A binder for this site on an Immunity protein 35 domain-containing protein from Betaproteobacteria faced a mixed chemical problem. Exposed hydrophobic side chains lay close to positively charged arginines and stretches of open backbone, so one surface had to cover nonpolar groups while leaving polar ones with water or a partner. The starting binder was a nanobody (VHH). Every structure described here, and every gain, loss or lack of change, was a computational estimate rather than a measurement.

Target sequence: MTLDLSAAKRLALEYLAEQQAQPGGVPCAIVDSRVVEDNEGWYFAYQSVEFLTTGDINASLVGNWPVFVSRDGLRVGPRRPDKLR

Starting nanobody: QVKLEESGGGLVQAGGSLRLSCAASERLFDNSLVAWFRQAPGAEREFVAVIILADGVAYYADSVKGRFTISRDNAKVTVYLQMNNLKREDTAVYFCAVDESPGFSLEPEDFDYWGQGTQVTVSS

Predicted complex (target, then binder):
């Protein structure tokens, strides 16, 4: 089974929702124009909603690796992609 | 290796305008982040504006919203910062920076390439 982008994004959003529900979690959104695909799957960049709406750098997440979703949907979670150059 | 060159800085009176350019030595990836940071004497670099090259979506620090506009050319090798209604507190060295990795973090250490900076001085 191979996902398309829409299905992969739904899995990434579910992952983010689970993380946001933890104590101290903050609302986050996927930055669609930063989404990257390689042979193994998709990398969904995300950031806090507060930063994306206000520009307050103090609300910006740091160290937030993209949510990776494998093409078969069986691997979902933070992953640092290889550099392209 | 990508090299970045800023230009367009200078001395301008308060209320005036400047347009900064950041030219890349080679074509950037479509989904790259290109950002402007600035640094006043004795301060840390602070975020000013960022654009995603693929779709031109931009984000701005609150202190510059409505006054500054970041944009890019069609070839995606030059990024601009139009600065209007300049204030004395805008005085700083302005740096362009590029992040080609997937993600969205605006920490300076997460950017792959940096220009050497261009001085903007706003006088009364």

Residues were numbered sequentially along each chain, without an antibody numbering scheme. Each design was made from the running best, initially the starting nanobody, and compared with it.

The first design carried Leu106Asp in CDR3, where the leucine had rested against the target's Phe51 and Ile57. The modelled interface deteriorated sharply. The variant could not be placed on the target with confidence, probably because a carboxylate was costly to bury against two hydrophobic side chains.

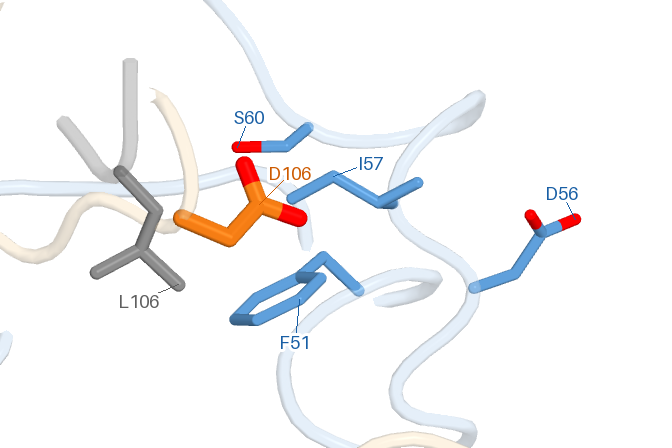
Leu106Asp laid onto the earlier design's pose, with the old side chain in gray, the new one in orange and target Phe51, Asp56, Ile57 and Ser60 in blue. The close-ups each come from a single predicted structure, whose polar contacts are dashed; the text goes by what most predictions agree on, which may be fewer bonds.

Phe29Pro replaced a CDR1 ring that lay against the target's Leu84 and Arg85. The prediction was essentially unchanged, and the running best stayed as it was. Proline made no consistent target contact, which suggested that the ring's packing at the end of the target chain contributed little.

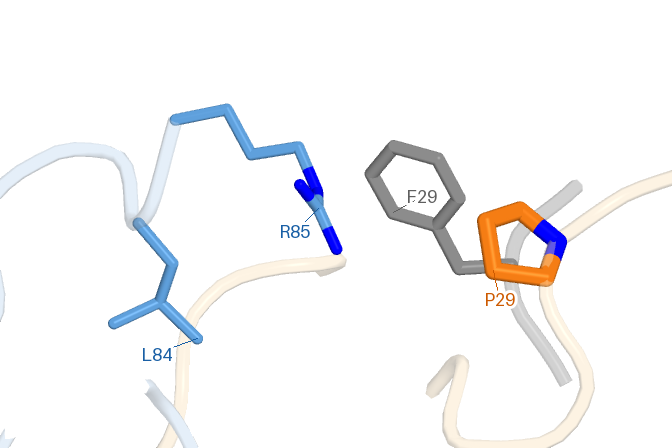
Phe29Pro beside target Leu84 and Arg85.

Also in CDR1, Leu33Asp changed a leucine that leaned on the target's Arg34. This design came out behind in the prediction, and its binding position was uncertain. Although an acid might seem a natural partner for arginine, the binder's Asp99 already formed a salt bridge with Arg34, and nonpolar cover may have been more useful than another charge.

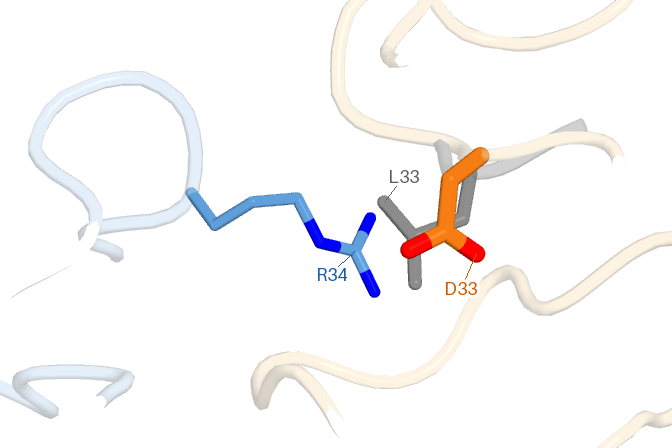
Leu33Asp beside target Arg34.

Asn31Thr altered a CDR1 residue that made a backbone hydrogen bond to the target's Arg34. The modelled interaction got stronger, and this design became the running best. Threonine kept the bond and added contact with target Val36, which its methyl group plausibly suited. Elsewhere, binder Pro102 gained contact with target Tyr43, while binder Asp112 lost its salt bridge to target Lys83.

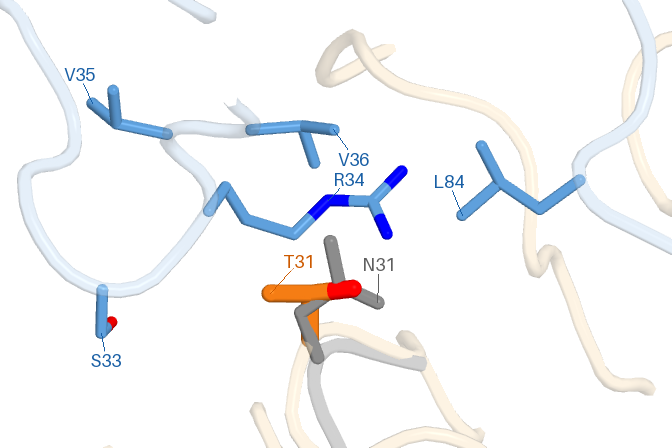
Asn31Thr with target Ser33, Arg34, Val35, Val36 and Leu84.

The next design combined Pro102Asn and Glu107Arg in CDR3. The proline had sat against the target's Val36, Tyr43, Pro81 and Leu84, and the glutamate against its Val62. The pair was predicted to improve binding, and both were carried forward. Asn102 only grazed target Arg34, Asn64, Trp65, Pro66 and Arg80, while Arg107 stayed on Val62. Binder Ser105 gained contact with Val62 and a hydrogen bond to the backbone of target Gly63, and binder Glu100 took over from its neighbour Ser101 in making a backbone hydrogen bond to Arg34. The loop seemed to have settled differently, though this design alone could not say which substitution was responsible.

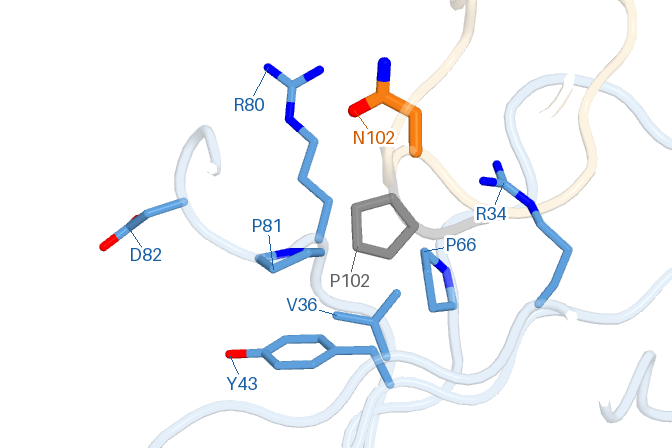
Pro102Asn among target residues including Arg34, Val36, Tyr43, Arg80 and Pro81.

Arg27Ser shortened a CDR1 residue that made a backbone hydrogen bond to the target's Arg85. The modelled interface improved, and Ser27 joined the running best. The bond persisted, and binder Phe104 gained contact with target Phe51. Removing a positive charge near Arg85 may have helped, but the residue's own contacts did not explain the gain.

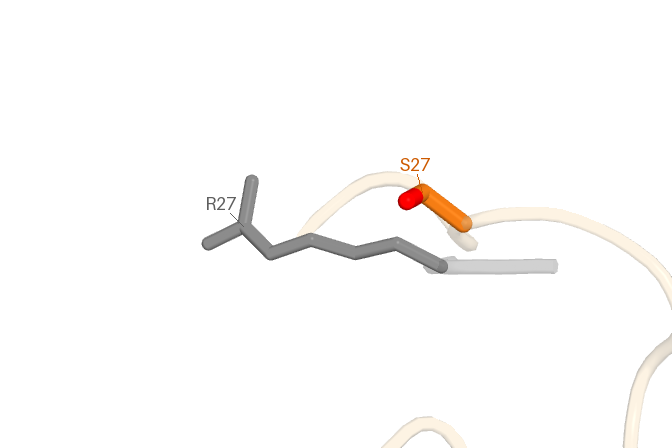
Arg27Ser, with no target residue close enough to be drawn.

Glu26Gln in CDR1 was paired with Phe104Trp in CDR3. The glutamate had formed a salt bridge with the target's Arg85, while the phenylalanine had nestled against target Val31, Gln47 and Phe51, with backbone hydrogen bonds to Gln47 and Asn64. The design came out far behind in the prediction. Gln26 merely brushed Arg85. Trp104 kept the old contacts and also reached target Arg34, while binder Asp55 lost its packing against target Ser33. The missing salt bridge, the bulkier ring or both could have been responsible.

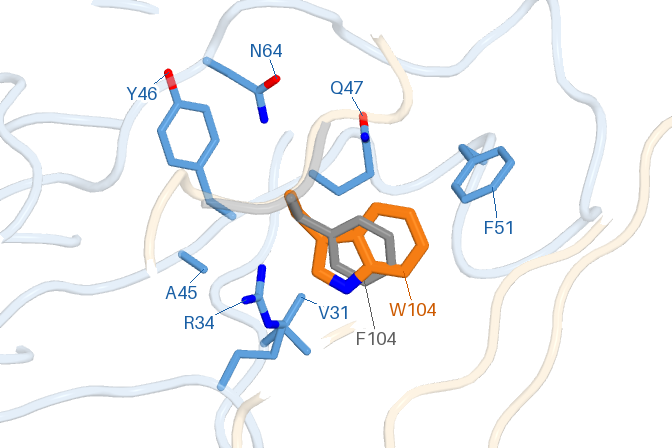
Phe104Trp among target residues including Val31, Arg34, Gln47, Phe51 and Asn64.

Leu28Phe and Leu106Phe enlarged two leucines, one in CDR1 that skimmed the target's Arg85 and one in CDR3 that covered its Phe51 and Ile57. The modelled interaction got weaker. Both rings kept those partners and binder Phe104 reached target Arg34, but binder Ser105 lost its hold on target Val62 and Gly63, and binder Asp55 its packing against target Ser33. Extra bulk may have displaced neighbouring contacts, although neither substitution was tested alone.

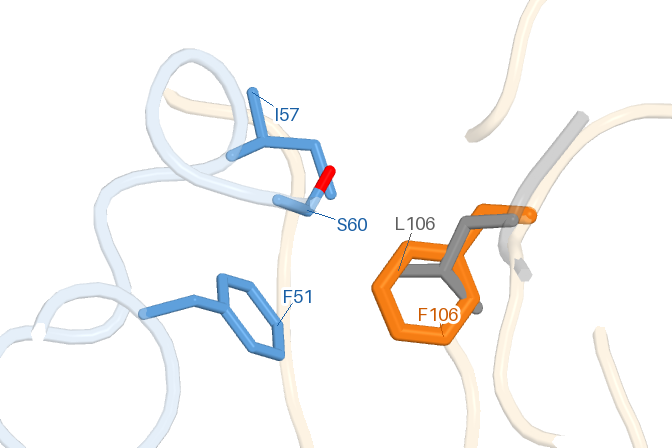
Leu106Phe beside target Phe51, Ile57 and Ser60.

At the end of CDR3, Tyr113Leu replaced a residue in only glancing contact with the target's Arg85. It was predicted to impair binding. Leucine had no lasting contact with the target, and so small a change at the interface did not readily explain the result. The tyrosine may have helped support the loop.

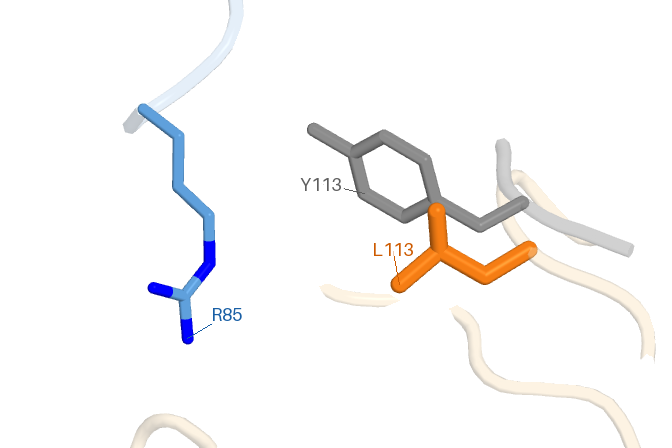
Tyr113Leu near target Arg85.

Asn102Pro restored the original CDR3 residue in place of an asparagine that by then rested on the target's Arg80. The modelled interface deteriorated greatly. Proline regained target Val36, Tyr43, Pro81 and Leu84, but the backbone hydrogen bond to target Arg34 moved from binder Glu100 back to Ser101. Because Arg107 stayed in the binder, this design isolated the value of Asn102 in the running best. The loop's backbone arrangement seemed to matter more than proline's wider packing.

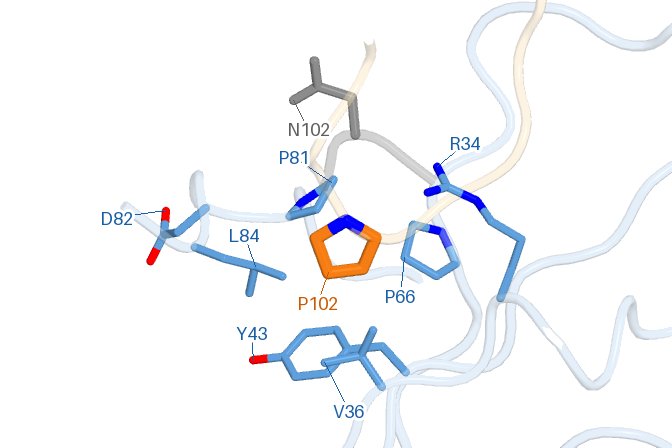
Asn102Pro, with the old binder laid onto the new pose, near target Arg34, Val36, Tyr43, Pro81 and Leu84.

In CDR2, Asp55Asn removed the charge from a residue that touched and hydrogen-bonded to the target's Ser33. The modelled interaction became much weaker, and no reliable arrangement of the complex emerged. Since the two side chains were nearly the same size, the likely reason was that a carboxylate accepted the serine's hydrogen bond better than an amide could.

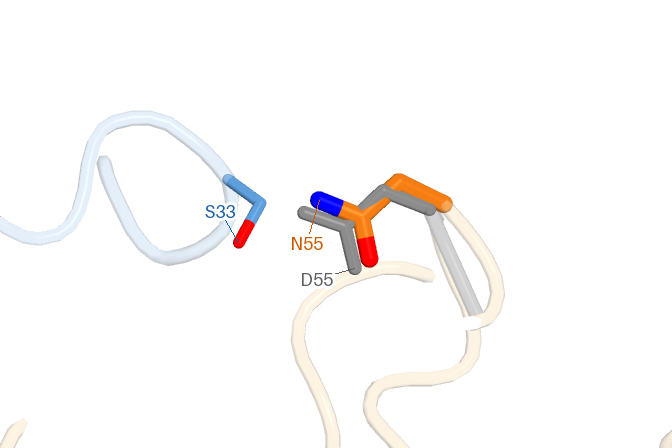
Asp55Asn beside target Ser33.

Phe104Met put a flexible chain in place of the CDR3 ring seated against the target's Val31, Gln47 and Phe51. It came out behind in the prediction. Methionine kept Val31 and Gln47 and reached target Tyr46, but lost Phe51 and the backbone hydrogen bond to target Asn64. Binder Thr31 and Asn102 also lost packing against target Arg34 and Arg80, respectively. A flat, rigid ring probably braced this region better.

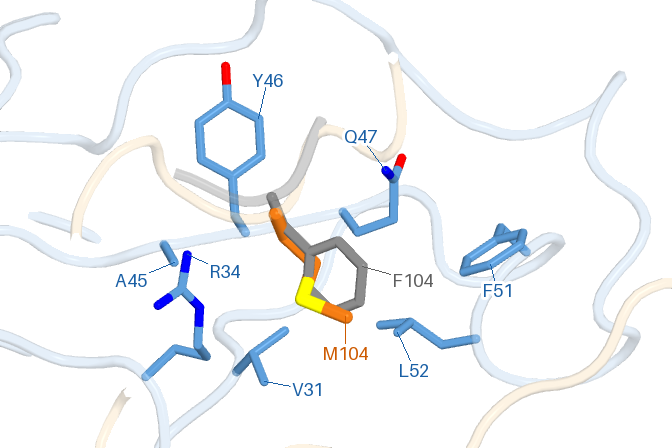
Phe104Met among target residues including Val31, Tyr46, Gln47 and Phe51.

Tyr59Arg changed a CDR2 tyrosine that lay across the target's Phe51 and Leu52. The substitution was predicted to impair binding severely. Arginine retained both contacts and added a hydrogen bond to the Leu52 backbone, but binder Glu100 lost its backbone bond to target Arg34. The new bond apparently could not repay that loss and the cost of a charge beside hydrophobic groups.

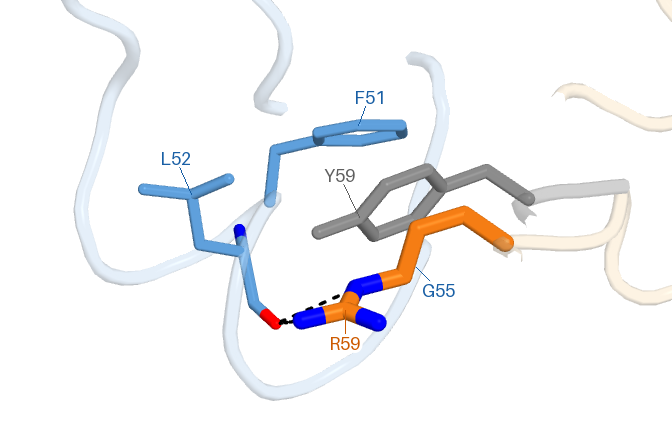
Tyr59Arg with target Phe51, Leu52 and Gly55.

Tyr59Val gave the same position, over target Phe51 and Leu52, a small nonpolar side chain. The modelled interface deteriorated. Valine still touched both, binder Phe47 gained contact with Phe51, and a close approach of like charges between binder Asp62 and target Asp56 disappeared. However, binder Phe104 lost Phe51, and binder Glu100 again lost its bond to target Arg34. Both replacements suggested that the tyrosine helped seat the wider interface.

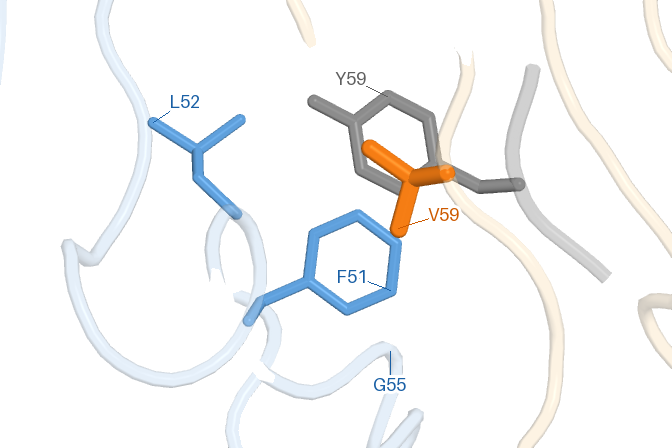
Tyr59Val with target Phe51, Leu52 and Gly55.

Phe104Arg introduced a charge where the CDR3 ring met the target's Val31, Gln47 and Phe51. This design fell far behind in the prediction and had no trustworthy placement on the target. A cation was presumably ill suited to a partly hydrophobic site close to target Arg34.

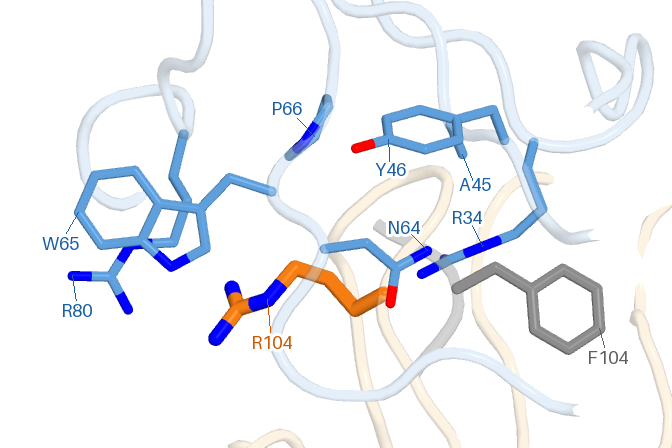
Phe104Arg laid onto the earlier design's pose, near target Arg34, Tyr46, Asn64, Trp65 and Arg80.

Asn102Gln lengthened the CDR3 side chain resting on the target's Arg80 by one methylene group. The modelled interaction got far weaker. Glutamine made only faint contact with target Arg34, Pro66 and Arg80, and binder Glu100 lost its backbone bond to Arg34. Proline had cost the same bond, so the loop appeared to need asparagine's particular size and shape.

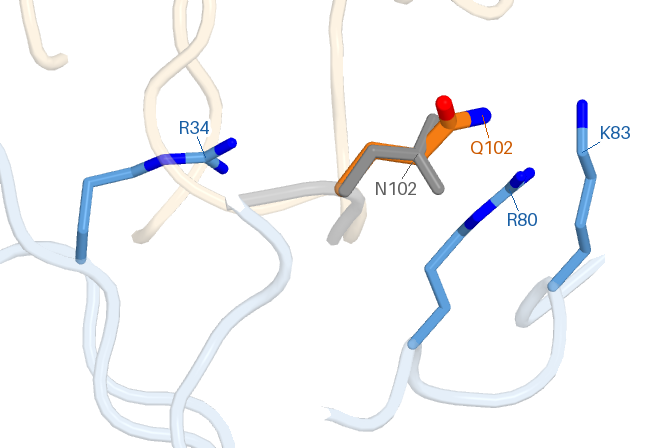
Asn102Gln near target Arg34, Arg80 and Lys83.

Thr31Lys in CDR1 came together with Ser105Arg in CDR3. The threonine had touched the target's Arg34 and made a backbone hydrogen bond to it, while the serine had touched target Val62 and bonded to the Gly63 backbone. The modelled interface deteriorated markedly. Lys31 kept the Arg34 bond, bonded to the backbone of target Val35 and touched Val36, and Arg105 lay against target Gly63 and Trp65. Further packing appeared elsewhere, but binder Val2, Glu26 and Ser27 all lost their interactions with target Arg85. That loss may have outweighed the gains, though it could not be assigned to either substitution.

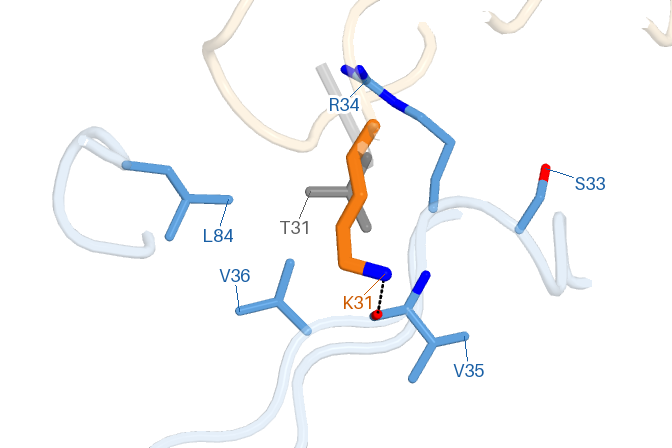
Thr31Lys with target Ser33, Arg34, Val35, Val36 and Leu84.

Tyr59Thr and Gly103Asp changed the CDR2 tyrosine on the target's Phe51 and Leu52 and a CDR3 glycine that made a backbone hydrogen bond to its Arg34. Together they were predicted to impair binding greatly, and the complex could not be modelled with confidence. Losing the tyrosine had been unfavorable before, and a side chain at position 103 may have crowded the loop, but the two effects were not separated.

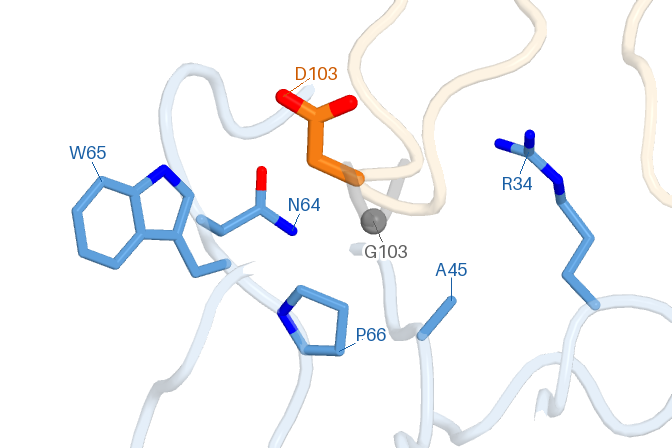
Gly103Asp near target Arg34, Ala45, Asn64, Trp65 and Pro66.

The best design overall carried Arg27Ser, Asn31Thr, Pro102Asn and Glu107Arg. It came out far ahead of the starting nanobody in the prediction, with a confidently modelled interface.

Final nanobody: QVKLEESGGGLVQAGGSLRLSCAASESLFDTSLVAWFRQAPGAEREFVAVIILADGVAYYADSVKGRFTISRDNAKVTVYLQMNNLKREDTAVYFCAVDESNGFSLRPEDFDYWGQGTQVTVSS

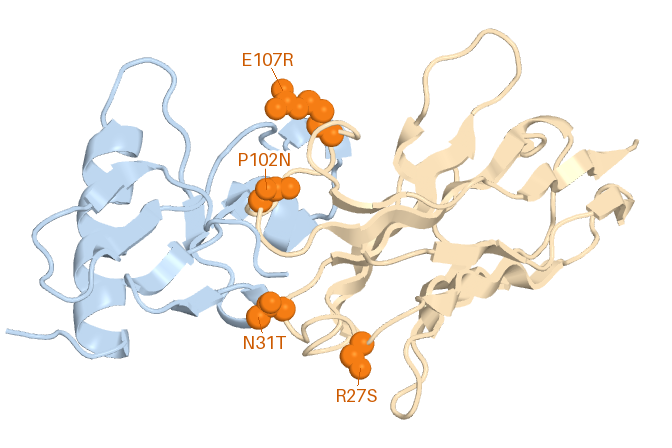
The whole final complex, with the target in pale blue, the binder in pale orange and the side chains that differ from the start as orange spheres.

Against this target, the predictions favored uncharged, well-fitted side chains over the patch formed by its Val31, Phe51, Leu52 and Ile57: tyrosine at binder position 59, phenylalanine at 104 and leucine at 106. Around target Arg34, they favored a nonpolar Leu33 in the binder, a small Thr31 and a CDR3 with Asn102, in which Asp99 supplied the salt bridge and Glu100 and Gly103 made backbone hydrogen bonds. Target Ser33 was better served by binder Asp55 than by its amide. Near target Arg85, the favored binder kept the acidic Glu26 and Glu100, had serine rather than arginine at 27 and retained Tyr113, whereas its Phe29 appeared replaceable.

The predictions disfavored charges on the hydrophobic patch, an acid at binder position 33, and proline or glutamine at 102. Larger rings at 104 and 106 also fell behind, although only paired substitutions tested them. Added contacts were generally not favored when they came at the expense of the binder's Glu100 backbone bond to target Arg34 or its hold on target Arg85.